# Designing a minibinder against a YbgA family protein

The target is a YbgA family protein from Oceanospirillales.

Target sequence: MADIYTSYHALLQHHSRQKYRLMAHHYEGYRELGRYLAQAHDQPLDNVVQHYRERFEYHMAFPATRKSHTNVLQHIFGYLKREIDSASKRDILASIEAYRLGQTSLDVPLTLLDRYIQRFGSDYIRQQSYLNPGLHESDTRSHT

Starting binder: SDSDEDIAELRRPIRSLISFARELLRRLAETEDPDEREELIEQIPAVIELIMDLMEEIAEMRR

Predicted complex (target, then binder):
């Protein structure tokens, strides 16, 4: 983890992969960090990395909720709408709705969505850290 | 409005990145160092991606 921040462009790549994790927790953090990085390209890398990590952790401390996760799942589904058939779209949407209503855990729609994203998604959406299923177990505890 | 203020806050960051991208492209055209060339080839797309992301935020704010 620390070694992937060895350059400004590596930090930009990392930031791009965090969009939907930050959206689930505090989307203003994604905007803040993007604006910061845009003006940080000529600053000492160690200072940029330290600031980025501190602010990233601050925004990730906002609790994700069933509502915010539902919003993220719907956004990620948007990368598939033009790539898959109507029956598959209906199955994904039904799985997201079951999660929204409290009928399933997050990993159910997330695993289904990830399966389609791995096959039909762009490199950008495939690389999103949000699709790592281990990252969400603590998020739901903070909002009960 | 809050949307107009948020859009105005994005103008300076975007200008900074465009200026940086132009400098990187100039260096790519001029460099004879293969290590610098490889670094620029990786760096330029990452900078352009951030520019596009910020411009997308402006487009979303205008909807």
């Amino acid at each position: 983890m620390a070694d992937i921040y060895t350059s400004y462009h590596a930090l930009l790549q990392h930031h791009s992969r965090q969009k939907y994790r930050l959206m689930a927790h505090h989307y203003e953090g994604y905007r803040e960090l993007g604006r910061y990085l845009a003006q940080a390209h000529d600053q000492p890398l160690d200072n940029v990395v330290q600031h980025y990590r501190e602010r990233f952790e601050y925004h990730m401390a906002f609790p994700a909720t069933r509502k915010s996760h539902t919003n993220v799942l719907q956004h990620i589904f948007g990368y598939l709408k033009r790539e898959i058939d109507s029956a598959s779209k209906r199955d994904i949407l039904a799985s997201i709705e079951a999660y929204r209503l409290g009928q399933t855990s997050l990993d159910v729609p997330l695993t289904l969505l990830d399966r389609y994203i791995q096959r039909f998604g762009s490199d950008y959406i495939r690389q999103q850290s949000y699709l790592n299923p281990g990252l969400h177990e603590s998020d739901t505890r903070s909002h009960t | 409005s809050d949307s107009d203020e948020d859009i105005a806050e994005l103008r300076r960051p975007i200008r900074s990145l465009i200026s940086f991208a132009r400098e990187l492209l100039r260096r790519l055209a001029e460099t004879e160092d293969p290590d610098e060339r490889e670094e620029l080839i990786e760096q330029i797309p990452a900078v352009i991606e951030l520019i596009m992301d910020l411009m997308e935020e402006i487009a979303e704010m205008r909807r």

Every structure and binding effect here is computed rather than measured.

## 1. S16I and E60Y

Would the binder bind better or worse after S16I and E60Y?

Prediction: Worse. In the binder's first helix, S16 hydrogen-bonds to target H41, whereas isoleucine only grazes target A38, Q39 and H41. Position 60, in the second helix, hardly reaches target Y27 either way. The lost hydrogen bond may matter, but neither mutation is isolated. The starting design remains the incumbent, the best so far.

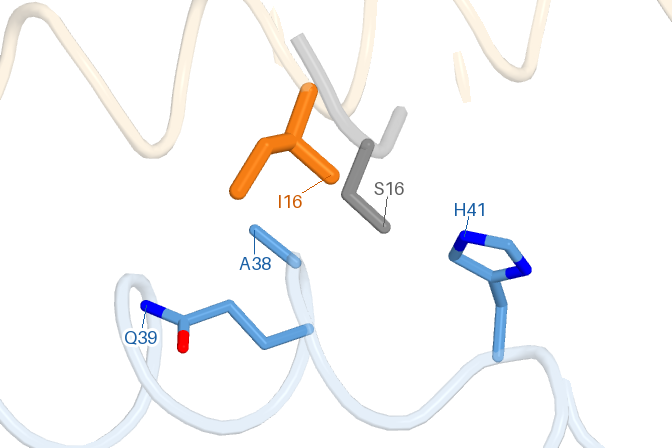
S16I beside target A38, Q39 and H41, with the old side chain gray, the new one orange and target residues blue. The close-ups each come from a single predicted structure, whose polar contacts are dashed; the text follows the consensus of the predictions, so the two can differ.

## 2. V47E

Does V47E make a better binder, a worse one or an equivalent?

Prediction: A much worse binder. V47, in the second helix, lightly touches target Y8 and L12, and the variant has no reliable bound model. A carboxylate is probably costly beside these largely nonpolar side chains.

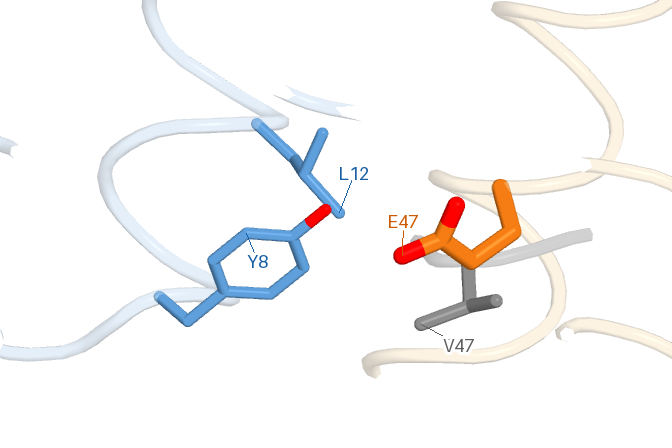
V47E beside target Y8 and L12.

## 3. A46I

Does A46I hurt or help binding?

Prediction: It hurts. This second-helix position shifts from target H9 and L12 to L12 and Q13. Binder E57 gains a salt bridge to target R31, but binder L50 loses target L37. Isoleucine branches close to the backbone and may nudge the helix out of place.

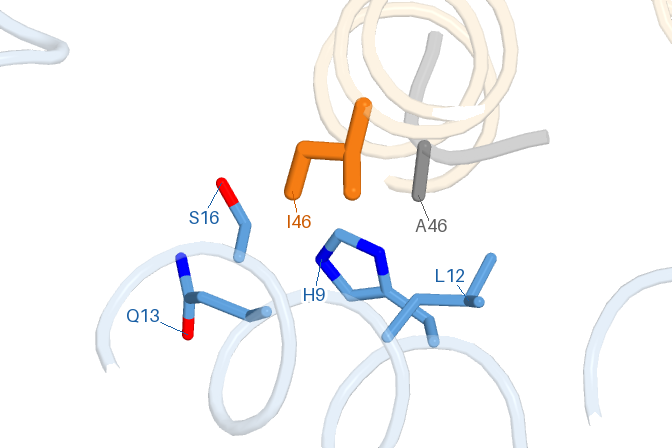
A46I beside target H9, L12, Q13 and S16.

## 4. P13L and E49I

What's the likely effect of P13L with E49I?

Prediction: A gain in binding. In the first helix, P13 rests on target Q39; leucine reaches R35 and A38 too. In the second, E49 skims target S16, while isoleucine lies against target Y124. Binder L50 adds target G34, and binder L54 and E57 engage target R35, the latter through a salt bridge. Broader nonpolar packing plausibly helps, though the credit cannot be divided. Both mutations enter the incumbent.

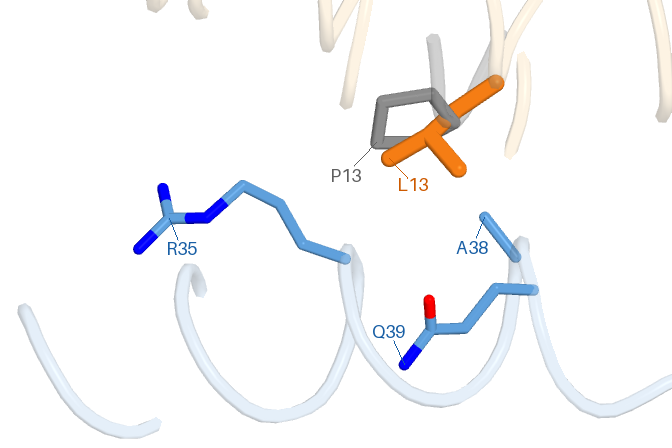
P13L beside target R35, A38 and Q39.

## 5. E57R

Is binding impaired by E57R?

Prediction: Yes, severely. E57, late in the second helix, lies against target R31 and pairs with R35. Arginine yields no dependable complex, probably because it brings positive charge between two positive neighbours.

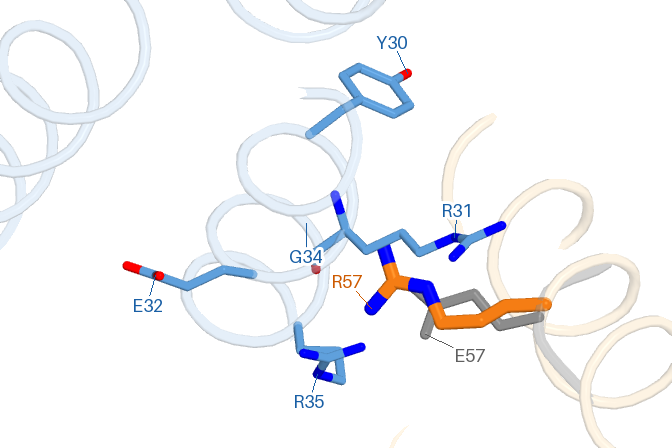
E57R laid onto the incumbent's pose, with target Y30, R31, E32, G34 and R35.

## 6. L13Y and L17V

Would binding be better or worse after L13Y and L17V?

Prediction: Far worse. Both first-helix leucines cover target A38, and the variant cannot be placed with confidence. Tyrosine may be too bulky, valine too short, or both.

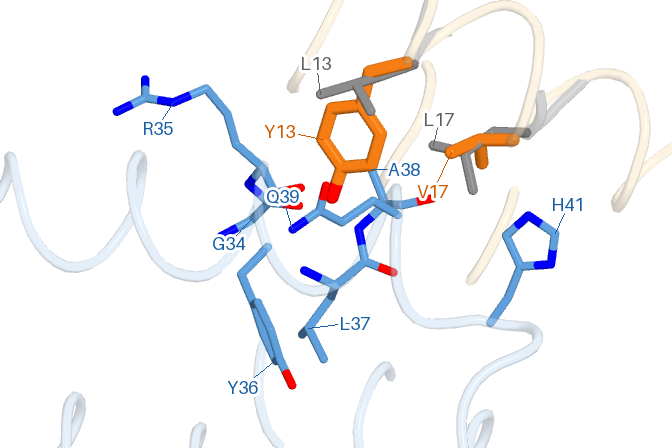
L13Y and L17V laid onto the incumbent's pose, with target G34 through Q39 and H41.

## 7. A46F and L50Y

With A46F and L50Y, is the binder better, worse or equivalent?

Prediction: Much worse. Binder A46 meets target L12, and L50, one turn along, sits against target G34, L37 and A38. No convincing pose emerges with the two rings, and either could be crowding the interface.

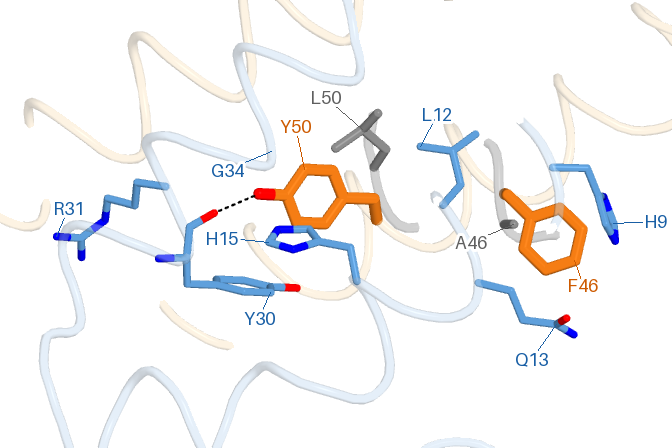
A46F and L50Y with target H9, L12, Q13, H15, Y30, R31 and G34.

## 8. E57A

Does E57A help or hurt?

Prediction: It hurts binding. Alanine still touches target R31 but cannot form the salt bridge to R35, and binder I49 loses target Y124. This suggests that the negative charge is useful in itself.

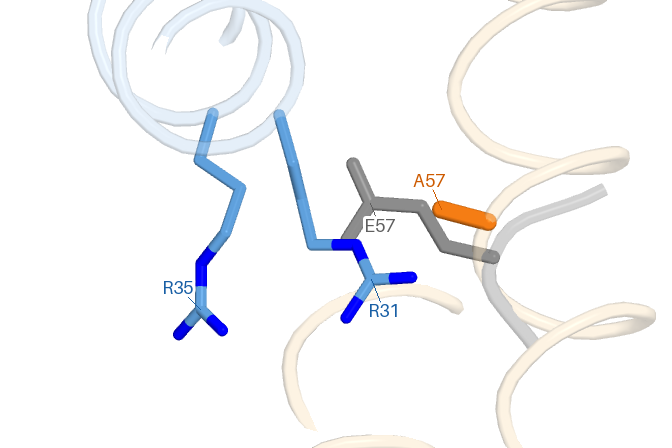
E57A beside target R31 and R35.

## 9. L50I

What should we expect from L50I?

Prediction: A large loss in binding. Isoleucine gives up target G34, L37 and A38 for L12, and binder S16 loses its hydrogen bond to target H41. Leucine and isoleucine are the same size, so shape appears decisive here.

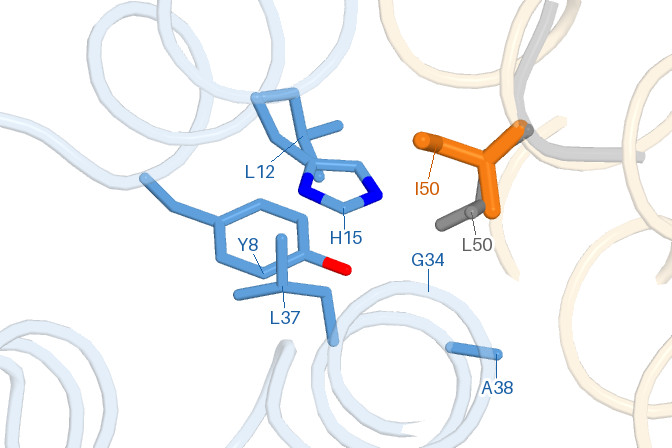
L50I with target Y8, L12, H15, G34, L37 and A38.

## 10. F20E

Does F20E impair binding?

Prediction: Yes, greatly. F20, in the first helix, leans on the rings of target Y8 and H41. With glutamate the model finds no trustworthy arrangement, presumably because a flexible acid cannot replace that aromatic surface.

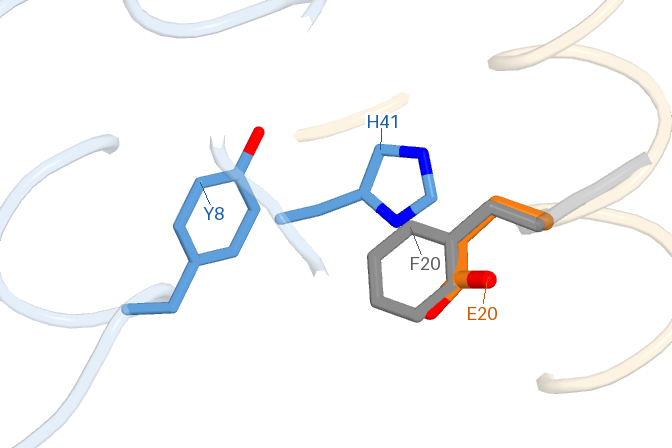
F20E laid onto the incumbent's pose, with target Y8 and H41.

## 11. D53F and L54Y

Would the binder fare better or worse with D53F and L54Y?

Prediction: Far worse. In the second helix, D53 touches and hydrogen-bonds to target Y30, while L54 lies along target R35. The variant's placement is uncertain; the missing hydrogen-bond acceptor or the added bulk could be responsible.

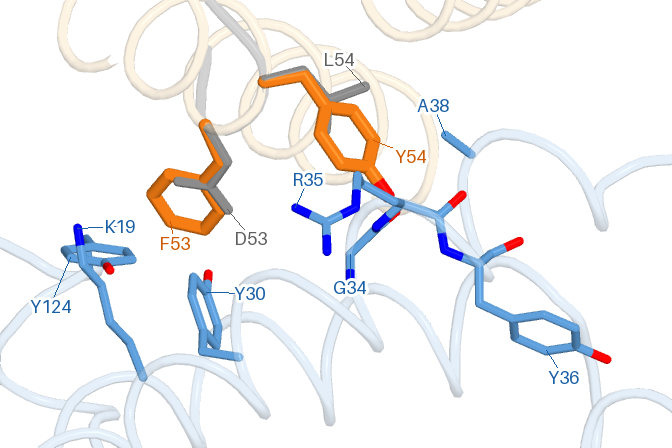
D53F and L54Y laid onto the incumbent's pose, with target K19, Y30, G34, R35, Y36, A38 and Y124.

## 12. E57V

Is the E57V variant a better, worse or equivalent binder?

Prediction: A much worse binder. Valine keeps target R31 but forfeits the salt bridge to R35. Binder L13, S16 and I49 also lose their links to target Q39, H41 and Y124, respectively. Its branched shape may compound the loss of charge.

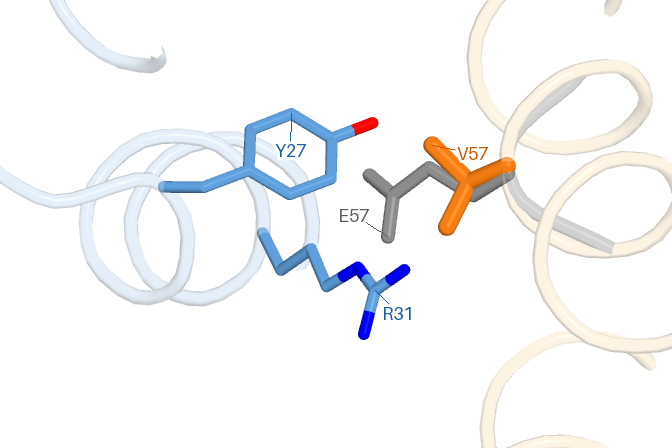
E57V with target Y27 and R31, the old binder laid onto the new pose.

## 13. D53I and M55K

Do D53I and M55K hurt or help binding?

Prediction: They hurt badly. Isoleucine contacts target S16 and Y30 but cannot hydrogen-bond to the tyrosine, while binder position 55 makes no steady contact either way. Binder A46 and L50 gain target H9 and L12, but binder S16 and I49 lose their links to target H41 and Y124. D53I is the likelier cause, though it is not isolated.

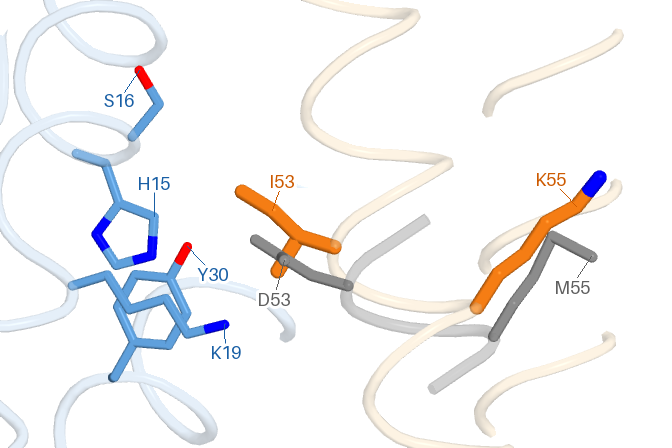
D53I and M55K with target H15, S16, K19 and Y30.

## 14. L50Y

What's the likely effect of L50Y alone?

Prediction: A large loss in binding. Even without A46F, no credible complex forms. Leucine's site over target G34, L37 and A38 seems too tight for tyrosine. This mutation could account for variant 7, leaving the effect of A46F unknown.

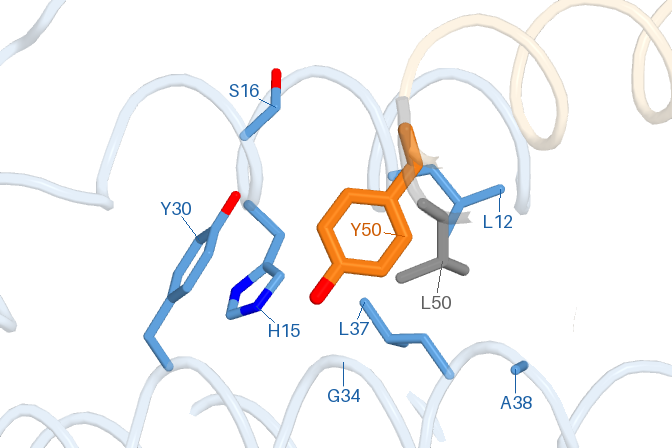
L50Y with target L12, H15, S16, Y30, G34, L37 and A38.

## 15. F20Y

Is binding impaired by F20Y?

Prediction: Not at all; it's enhanced. Tyrosine keeps the ring against target Y8 and H41 and adds packing and a hydrogen bond with target H9. That apparently outweighs losing the bond between binder S16 and target H41. Y20 joins the incumbent.

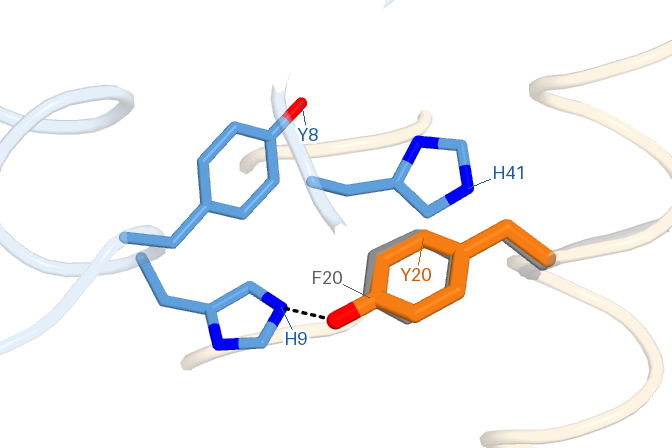
F20Y beside target Y8, H9 and H41.

## 16. P45G and E57R

Would binding be better or worse after P45G and E57R?

Prediction: Far worse. The variant has no well-defined pose. P45, in the second helix, has no steady target partner, while E57R again reverses the charge facing target R31 and R35. That mutation was damaging alone, so we learn little about glycine.

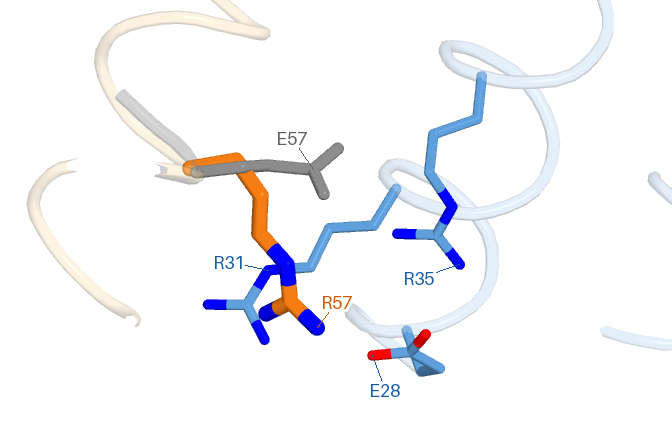
E57R laid onto the incumbent's pose, with target E28, R31 and R35.

## 17. A46L

Does A46L give a better binder, a worse one or an equivalent?

Prediction: A better binder. Leucine keeps target L12 and adds Q13. Binder S16 regains its bond to target H41 and binder Q43 reaches target L12, although binder E56 loses a salt bridge to target K19. Leucine's more distant branch may fit where isoleucine's does not, though they are tested in different backgrounds. L46 is carried forward.

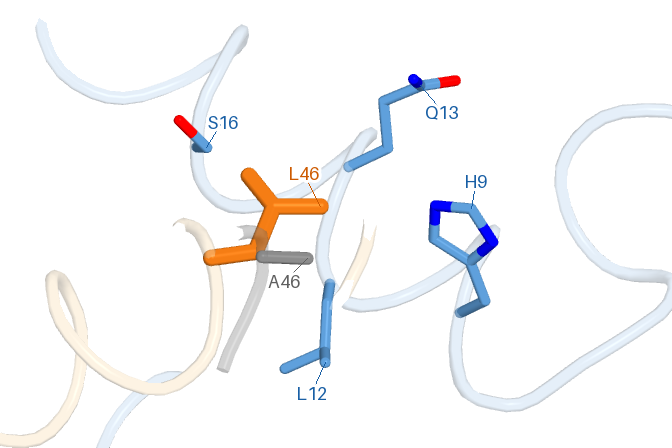
A46L beside target H9, L12, Q13 and S16.

## 18. S16N

Does S16N hurt or help binding?

Prediction: Neither. Asparagine trades the hydrogen bond to target H41 for one to the backbone of target A38, and binder E39 gains one to target H9. The exchange seems roughly even, and the incumbent keeps serine.

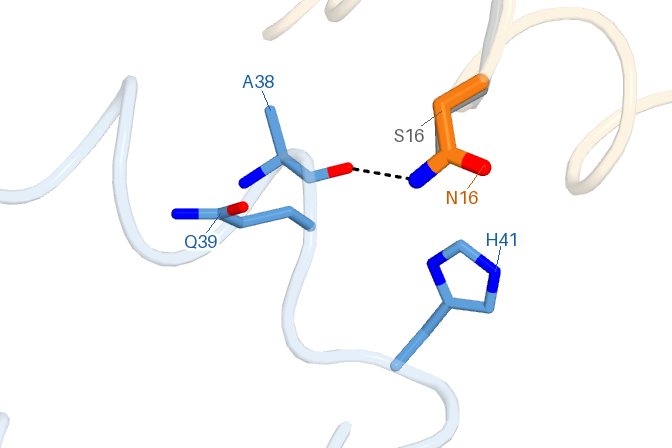
S16N beside target A38, Q39 and H41.

## 19. Q43M

What is Q43M likely to do?

Prediction: No real change in binding. In the second helix, glutamine contacts target H9 and L12, while methionine contacts Y8 and H9. Binder E42 and L50 pick up target H9 and L12, yet the extra contacts bring no evident benefit. The incumbent stays.

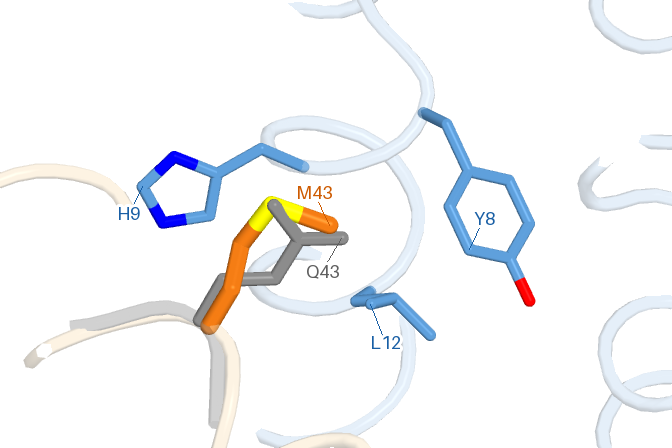
Q43M beside target Y8, H9 and L12.

## What this target wants

The best design is variant 17, which carries P13L, F20Y, A46L and E49I. It is predicted to bind far better than the start, with a confidently modelled interface.

Final binder: SDSDEDIAELRRLIRSLISYARELLRRLAETEDPDEREELIEQIPLVIILIMDLMEEIAEMRR

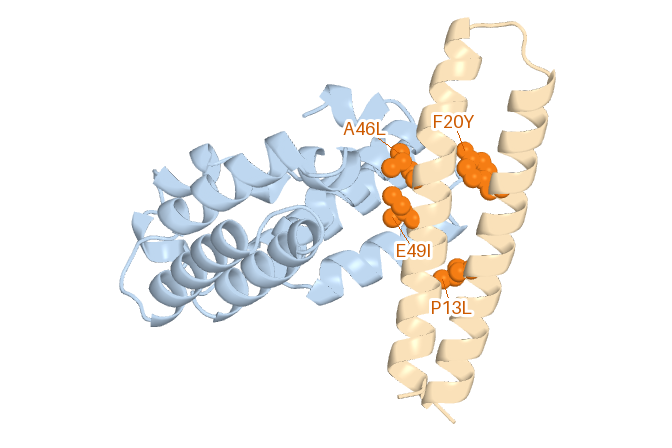
The final complex, with the target pale blue, the binder pale orange and side chains that differ from the start as orange spheres.

On the binder's first helix, the predictions favor leucines at 13 and 17 over target A38, and a ring at 20, preferably tyrosine, against target Y8 and H41. Serine and asparagine serve about equally at binder position 16.

On the second helix, they favor leucine at 46 against target L12 and Q13, and leucine at 50 against target G34, L37 and A38. Binder I49 meets target Y124, though its benefit is seen only together with L13. Around this nonpolar core, they favor keeping binder D53 bonded to target Y30, binder L54 along target R35, and binder E57 facing target R31 and R35. Binder position 43 accepts glutamine or methionine.

The predictions disfavor glutamate at binder positions 20 and 47, isoleucine at 46 and 50, tyrosine at 50, and removing or reversing the charge at 57. Being nonpolar does not appear to be enough: the side chain's shape has to suit its site.